Interviewer: A phenylalanine on one helix of our target, a DUF3791 domain-containing protein from Clostridium, offers its ring to a cluster of nonpolar side chains on a 79-residue minibinder.

The target sequence is: MWVSKINKEEQNIIDYMVVCVNEFAEKFHVNYKQSFNYLNKHNAIKFLLENYEIEHTLSIDDAIEDLVIIARKNGGYLV

The starting binder is: DDDDDDDARNFFRRNLEIAYLIFIVVFYLKYGDDDDDEEEEELDEELAEQAEEAIRELERRGLSYDEIIAAARVAAGLQ

Folding the sequences together gives this model.
Amino acid sequence: MWVSKINKEEQNIIDYMVVCVNEFAEKFHVNYKQSFNYLNKHNAIKFLLENYEIEHTLSIDDAIEDLVIIARKNGGYLV
Amino acid sequence: DDDDDDDARNFFRRNLEIAYLIFIVVFYLKYGDDDDDEEEEELDEELAEQAEEAIRELERRGLSYDEIIAAARVAAGLQ
């Protein structure tokens, strides 16, 4: 099947998402799993994926501010 | 003309969904069972459930279990 392996660009995207979740956790002093669940539940991970082209060019601090805004718009109140 | 779905427009979106599903498996492999704390146990169970569901969906989309785990381990840096 032609989609049987992830390619390098897909790997880069996945790595970036992991970094964002972890840096969000570090910035707000929450557990990495809490960060993942929060950002995933409130559509911040989906936002990050859909907007990767722009977001990965920003500083990590700017990207995390976007995640805070998006999560709040989608019912999040952790931060 | 009775096939009015937008599969062509969704082709790009489908690739993002595969990346999203693999990301969940990646995060589970990196962090999914690192603590026996009661608070962490609930988070571990939720993450494991999400990873299991993601694997089932990836298999439904044509990836084998071995391909999914191999791709997720590469992306996680676990080999």
């Amino acid at each position: 099947m032609w989609v049987s392996k992830i390619n390098k660009e897909e790997q880069n995207i996945i790595d970036y998402m992991v970094v964002c979740v972890n840096e969000f956790a570090e910035k707000f002093h929450v557990n990495y799993k809490q960060s993942f669940n929060y950002l995933n539940k409130h559509n911040a991970i989906k936002f990050l994926l859909e907007n990767y082209e722009i977001e990965h060019t920003l500083s990590i601090d700017d990207a995390i501010e976007d995640l805070v805004i998006i999560a709040r718009k989608n019912g999040g109140y952790l931060v | 003309d009775d096939d009015d779905d937008d599969d062509a427009r969704n082709f790009f979106r489908r690739n993002l969904e595969i990346a999203y599903l693999i990301f969940i498996v990646v995060f589970y492999l990196k962090y999914g069972d690192d603590d026996d704390d009661e608070e962490e146990e609930e988070l571990d169970e939720e993450l494991a459930e999400q990873a299991e569901e993601a694997i089932r969906e990836l298999e439904r989309r044509g990836l084998s279990y071995d391909e999914i785990i191999a791709a997720a381990r590469v992306a996680a840096g676990l080999q």

What surrounds that ring?

Designer: It is target Phe36, part of a hydrophobic surface with Ile14, Met17, Val18, Val21 and Ile45. The binder's first helix lies across this surface, its second passes target Lys33, and its third reaches target Ile6 and Ile14. All structures and binding effects here are predicted by computation, and none is measured.

Interviewer: In the first helix, binder Leu16 rests against target Leu49. How does p.Leu16Ile bind compared with the start?

Designer: It is predicted to bind about as well, so the start remains the parent sequence, the one we build on. Isoleucine only grazes Leu49, suggesting that close packing there is dispensable.

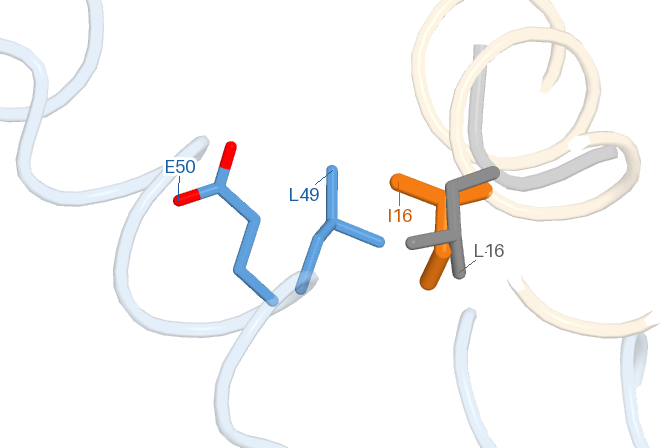
The p.Leu16Ile change, with the old side chain gray, the new one orange, and target Leu49 and Glu50 blue. In every panel, a dashed line is a polar contact in that particular model; some don't hold up in repeat predictions, and the text doesn't count them.

Interviewer: Binder Phe12 has no lasting target contact, while Phe27 meets target Val21, Tyr32 and Phe36. Is binding enhanced by p.Phe12Arg with p.Phe27Met?

Designer: Yes, predicted binding is enhanced, and this design becomes the parent sequence. Arg12 forms a salt bridge with target Glu9, and Met27 keeps Val21 and Phe36. Binder Tyr31 also gains a backbone hydrogen bond with target Lys33. The charge pair or methionine's flexibility could help, but neither change is tested alone.

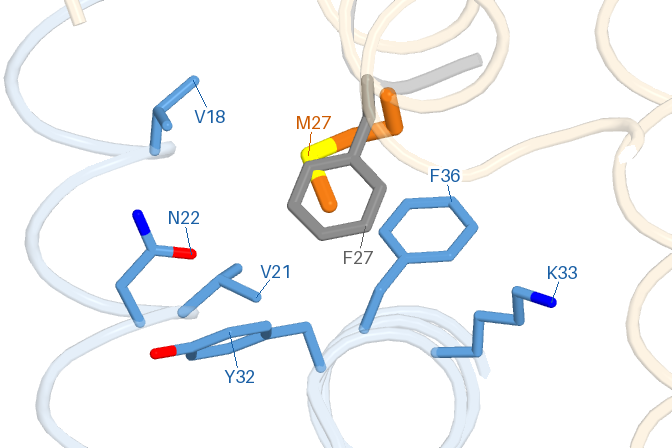
The p.Phe27Met change among target Val21, Tyr32 and Phe36.

Interviewer: Binder Ile22 lies against target Ile6 and Ile14. How would p.Ile22Met change the interaction?

Designer: It likely wouldn't, according to the prediction. Methionine reaches the same partners, so either hydrophobic shape seems adequate.

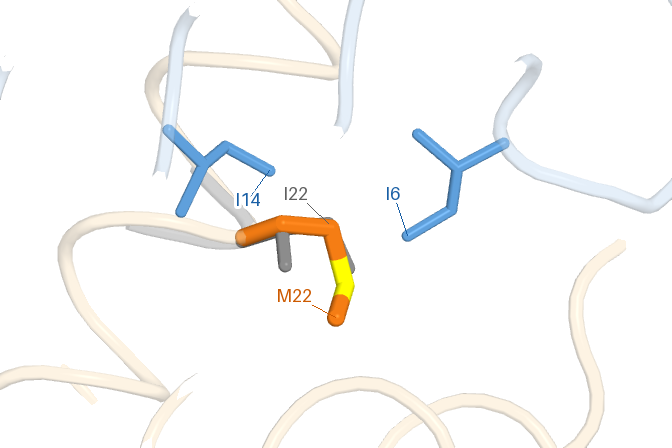
The p.Ile22Met change beside target Ile6 and Ile14.

Interviewer: Now pair p.Ile22Met with p.Gln50Met. In the second helix, binder Gln50 touches target Phe36 and hydrogen-bonds to Asn40. How does that design compare?

Designer: Its modelled binding matches that of the parent sequence. Met22 keeps its partners, and Met50 retains Phe36 but loses the hydrogen bond, which apparently contributes little.

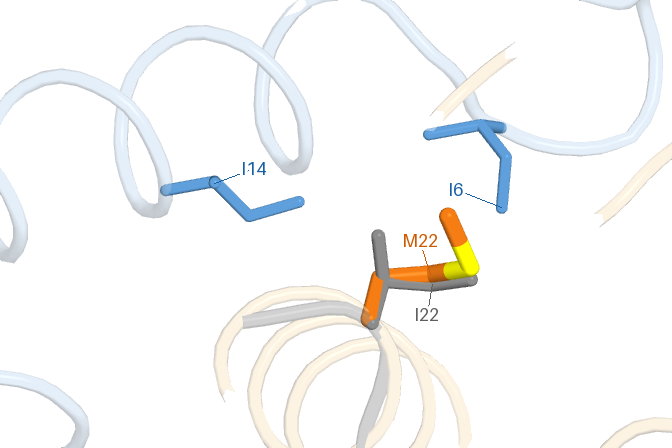
The p.Ile22Met change in the paired design, with target Ile6 and Ile14.

Interviewer: Binder Met27 sits against target Val21 and Phe36. Does p.Met27Asn enhance binding?

Designer: No, predicted binding is diminished. Asparagine hydrogen-bonds to target Tyr32 but leaves Val21 and Phe36, and binder Lys30 loses target Val18. A short polar amide is probably a poor cover for this greasy surface, even with a new hydrogen bond.

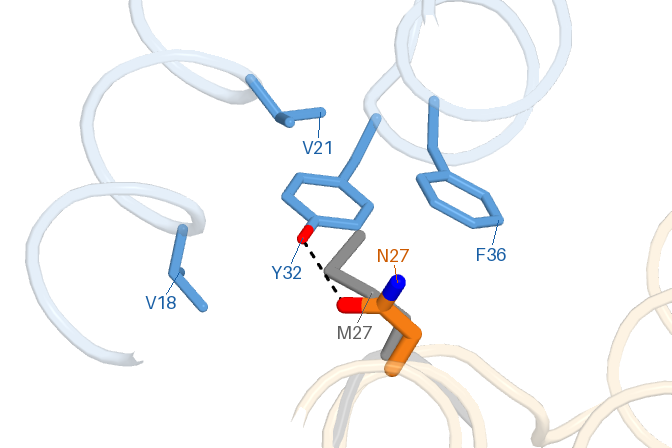
The p.Met27Asn change with target Val18, Val21, Tyr32 and Phe36.

Interviewer: In the third helix, binder Ala70 touches target Trp2, while the binder's terminal Gln79 has no stable partner. What would p.Ala70Tyr with p.Gln79Asn do?

Designer: They are expected to leave binding much as it is. Neither new residue settles against the target, so the larger ring appears to add no useful surface.

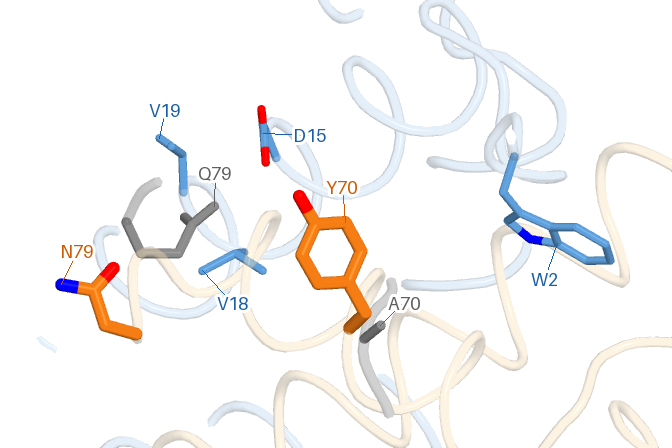
The p.Ala70Tyr and p.Gln79Asn changes with target Trp2, Asp15, Val18 and Val19.

Interviewer: Binder Glu46, in the second helix, just brushes target Asn37. Describe how p.Glu46Leu binds.

Designer: It is computed to bind much as the parent sequence does. Leucine also just brushes Asn37. Binder Gln50 loses its hydrogen bond to target Asn40, again suggesting that bond is expendable.

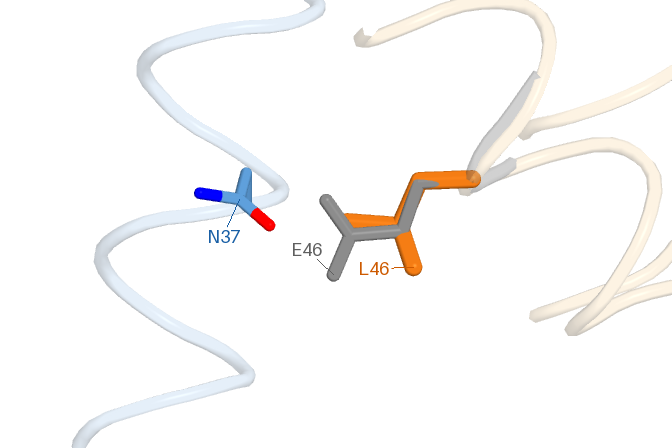
The p.Glu46Leu change near target Asn37.

Interviewer: Binder Glu67, in the third helix, leans on target Lys5. Is binding enhanced by p.Glu67Gln?

Designer: No, it is essentially unaltered in the prediction. Glutamine meets target Ser4 instead, so a negative charge seems unnecessary beside this loop.

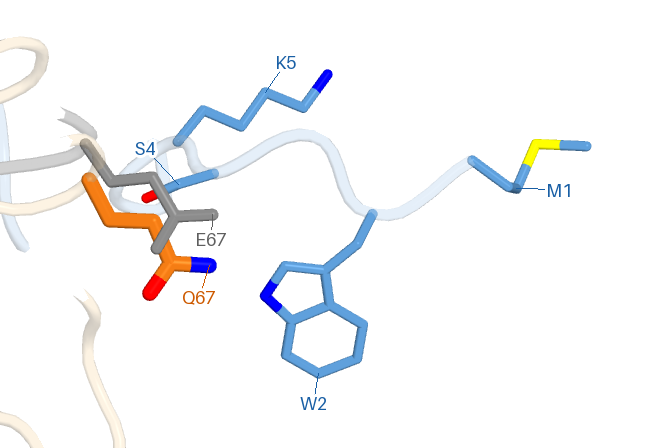
The p.Glu67Gln change with target Met1, Trp2, Ser4 and Lys5.

Interviewer: Return to binder Leu16, on target Leu49, and Met27, on target Val21 and Phe36. How would p.Leu16Ile with p.Met27Val affect the interaction?

Designer: They are predicted to weaken it. Ile16 keeps Leu49, while Val27 touches target Tyr32 and Phe36 but misses Val21. Binder Tyr31 loses its hydrogen bond to target Asn22. Valine's short reach is the likelier cause, since p.Leu16Ile alone is neutral, although that result comes from the starting sequence.

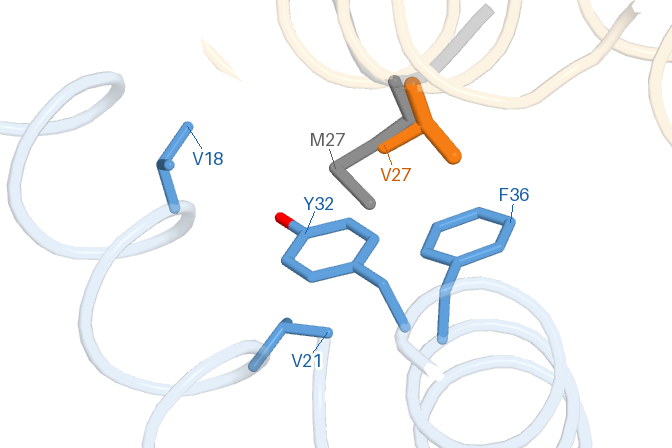
The p.Met27Val change with target Val18, Val21, Tyr32 and Phe36.

Interviewer: Binder Ala70 still touches target Trp2. How does p.Ala70Leu compare with the parent sequence?

Designer: Its expected binding is about the same. Leucine merely skims target Val3. As with tyrosine, extra bulk here seems to find nothing to fill.

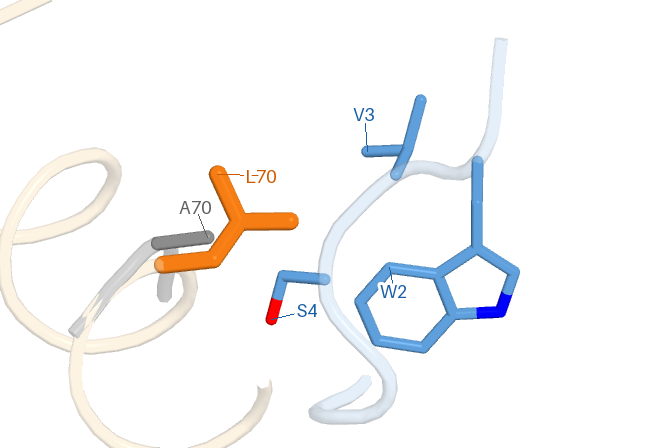
The p.Ala70Leu change near target Trp2, Val3 and Ser4.

Interviewer: Binder Gln79 has no regular contact with the target. Does p.Gln79Met enhance binding?

Designer: No, computed binding hardly moves. Methionine finds no lasting partner either, probably because this end of the chain lies outside the interface.

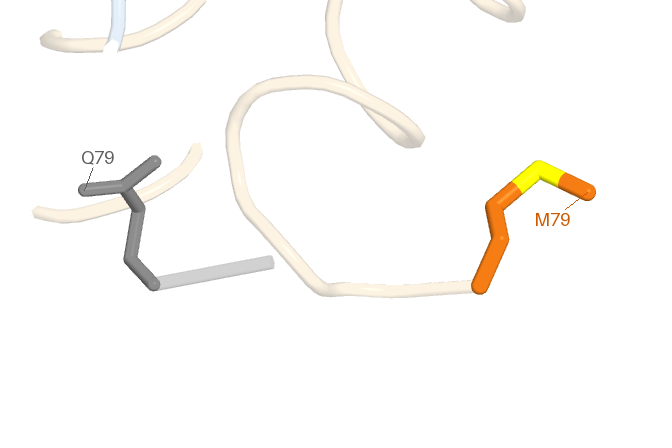
The p.Gln79Met change, with the old binder laid onto the new pose and no target residue close enough to draw.

Interviewer: Binder Phe23 nestles among target Ile14, Met17, Val18, Val21, Phe36 and Ile45. How would p.Phe23Tyr change the interaction?

Designer: It would weaken it, by the prediction. Tyrosine keeps those partners except Val21, while binder Tyr20 and Lys30 lose their packing against target Asn40 and Val18, respectively. The likely cost is putting a hydroxyl in a nonpolar pocket, where it sheds water without a good replacement partner.

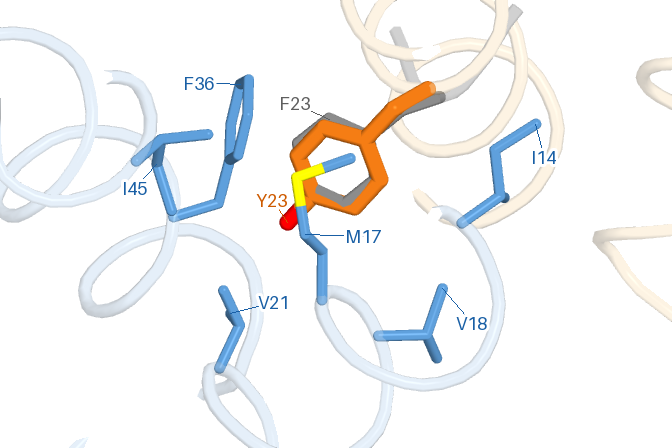
The p.Phe23Tyr change among target Ile14, Met17, Val18, Val21, Phe36 and Ile45.

Interviewer: Back at binder Met27, against target Val21 and Phe36, how does p.Met27Ile bind?

Designer: It is predicted to bind about as tightly as the parent sequence, which keeps methionine. Isoleucine holds Phe36 without Val21, so losing Val21 cannot alone explain the asparagine and valine designs. Sufficient nonpolar bulk may matter more than any single contact.

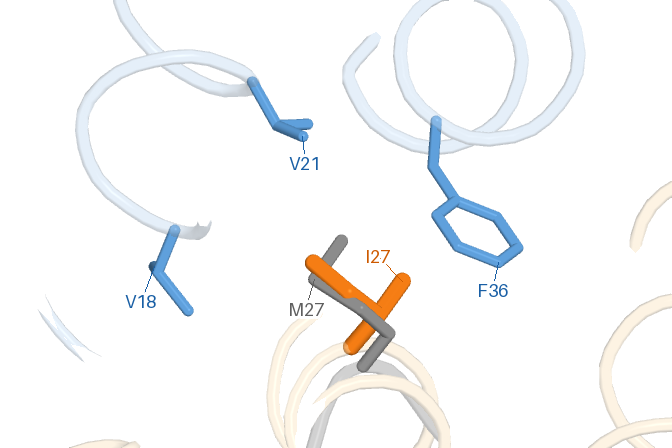
The p.Met27Ile change with target Val18, Val21 and Phe36.

Interviewer: In the second helix, binder Glu40 hydrogen-bonds to target Asn31 and forms a salt bridge with Lys33. Is binding enhanced by p.Glu40Gln?

Designer: No, modelled binding is essentially unaltered, although glutamine hardly reaches either partner. Binder Asp44 also pairs with target Lys33, which may make Glu40's charge redundant.

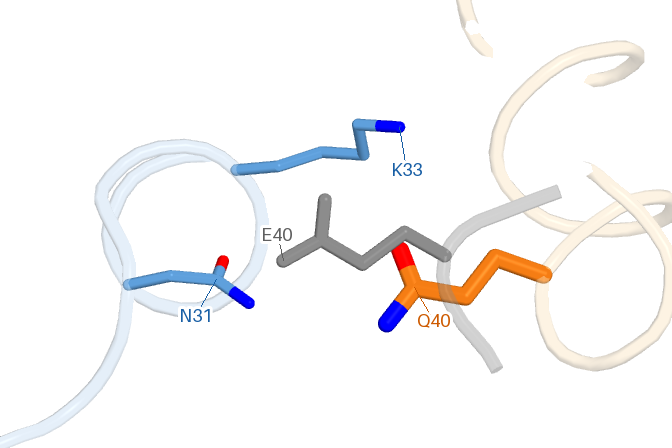
The p.Glu40Gln change beside target Asn31 and Lys33.

Interviewer: Binder Val26, in the first helix, lightly touches target Ile14 and Val18. What would p.Val26Trp do to the interaction?

Designer: It is predicted to weaken it greatly. Tryptophan presses against Val18, but binder Lys30 loses that residue and binder Phe23 loses target Ile45. The large ring probably lacks room and disturbs how the helix sits.

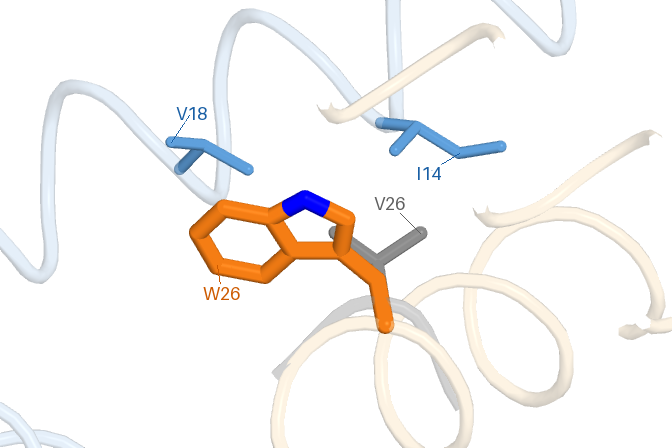
The p.Val26Trp change beside target Ile14 and Val18.

Interviewer: Binder Phe23 fills its hydrophobic pocket, and Leu43 in the second helix lies along target Lys33, Gln34 and Asn37. Describe the design with p.Phe23Leu and p.Leu43Lys.

Designer: It is computed to bind far more weakly than the parent sequence. Leu23 retains only target Met17 and Phe36, and Lys43 scarcely reaches Gln34. An underfilled pocket and a positive charge near target Lys33 are both plausible causes, and this design cannot separate them.

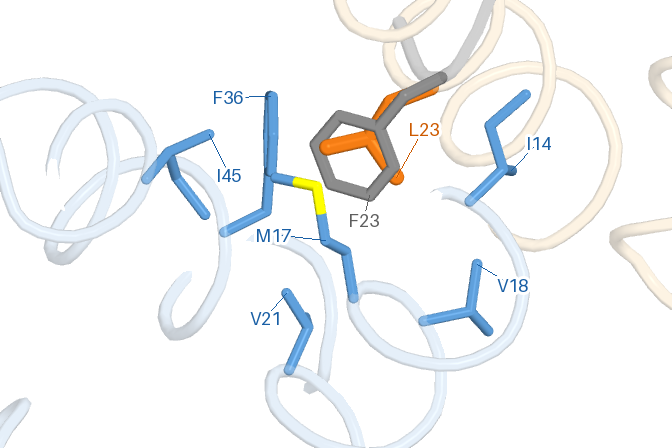
The p.Phe23Leu change among target Ile14, Met17, Val18, Val21, Phe36 and Ile45.

Interviewer: Binder Ile18, in the first helix, grazes target Ile6 and Glu10. Does p.Ile18Lys enhance binding?

Designer: No, predicted binding is essentially unaltered. Lysine does form a salt bridge with Glu10, but the cost of drawing both charges away from water may cancel the gain.

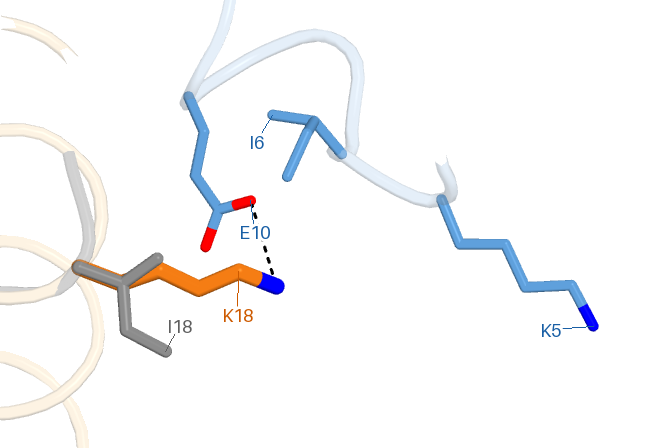
The p.Ile18Lys change with target Lys5, Ile6 and Glu10.

Interviewer: Binder Ala75, in the third helix, only just reaches target Ile14 and Asp15. How would p.Ala75Leu change the interaction?

Designer: It is expected to strengthen it, and this design becomes the parent sequence. Leucine settles against target Gln11 and Ile14, probably filling a gap that alanine leaves beside the hydrophobic surface. Binder Phe23 loses target Val21, which again looks dispensable.

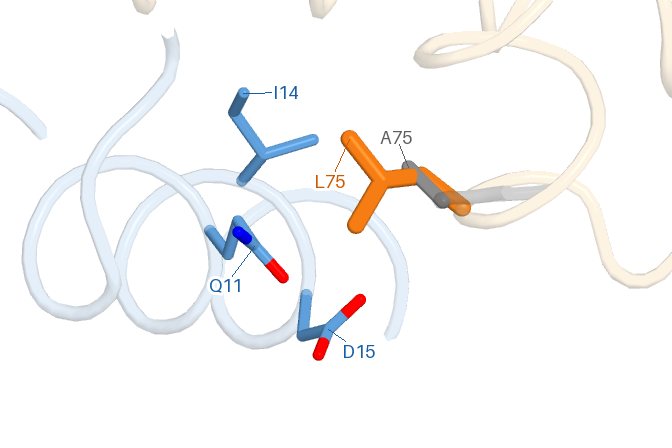
The p.Ala75Leu change with target Gln11, Ile14 and Asp15.

Interviewer: Which design is best overall?

Designer: The one carrying p.Phe12Arg, p.Phe27Met and p.Ala75Leu. It is predicted to bind far better than the start, and its interface is modelled with confidence.

Its sequence is: DDDDDDDARNFRRRNLEIAYLIFIVVMYLKYGDDDDDEEEEELDEELAEQAEEAIRELERRGLSYDEIIAAARVLAGLQ

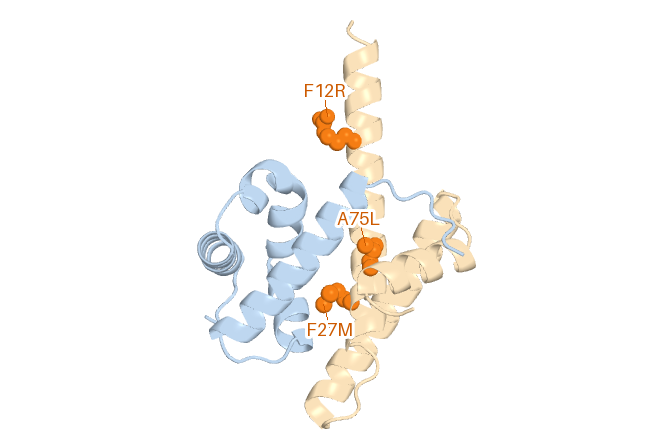
The whole final complex, with the target pale blue, the binder pale orange, and the side chains from p.Phe12Arg, p.Phe27Met and p.Ala75Leu as orange spheres.

Interviewer: What does this target want from a binder?

Designer: The predictions favor well-fitted nonpolar side chains over the target surface running from Ile14 to Phe36. On the binder, that means phenylalanine at 23, a medium-sized hydrophobic residue such as methionine or isoleucine at 27, a compact one such as valine at 26, and leucine at 75. Position 22 accepts isoleucine or methionine.

Around that core, the best design keeps binder Tyr20 on target Asn40, and binder Tyr31, Leu43 and Asp44 around target Lys33, though none is changed alone. Binder Arg12 has an uncertain role, since its salt bridge is not among the final contacts.

The predictions disfavor polar groups at binder positions 23 and 27 and a bulky ring at 26. Smaller side chains, leucine at 23 and valine at 27, also look risky, as does lysine at 43, though that evidence comes from paired changes. The changes at 18, 40, 46, 50, 67, 70 and 79 make little predicted difference, so the fit of the hydrophobic core appears to matter more than extra polar contacts at its rim.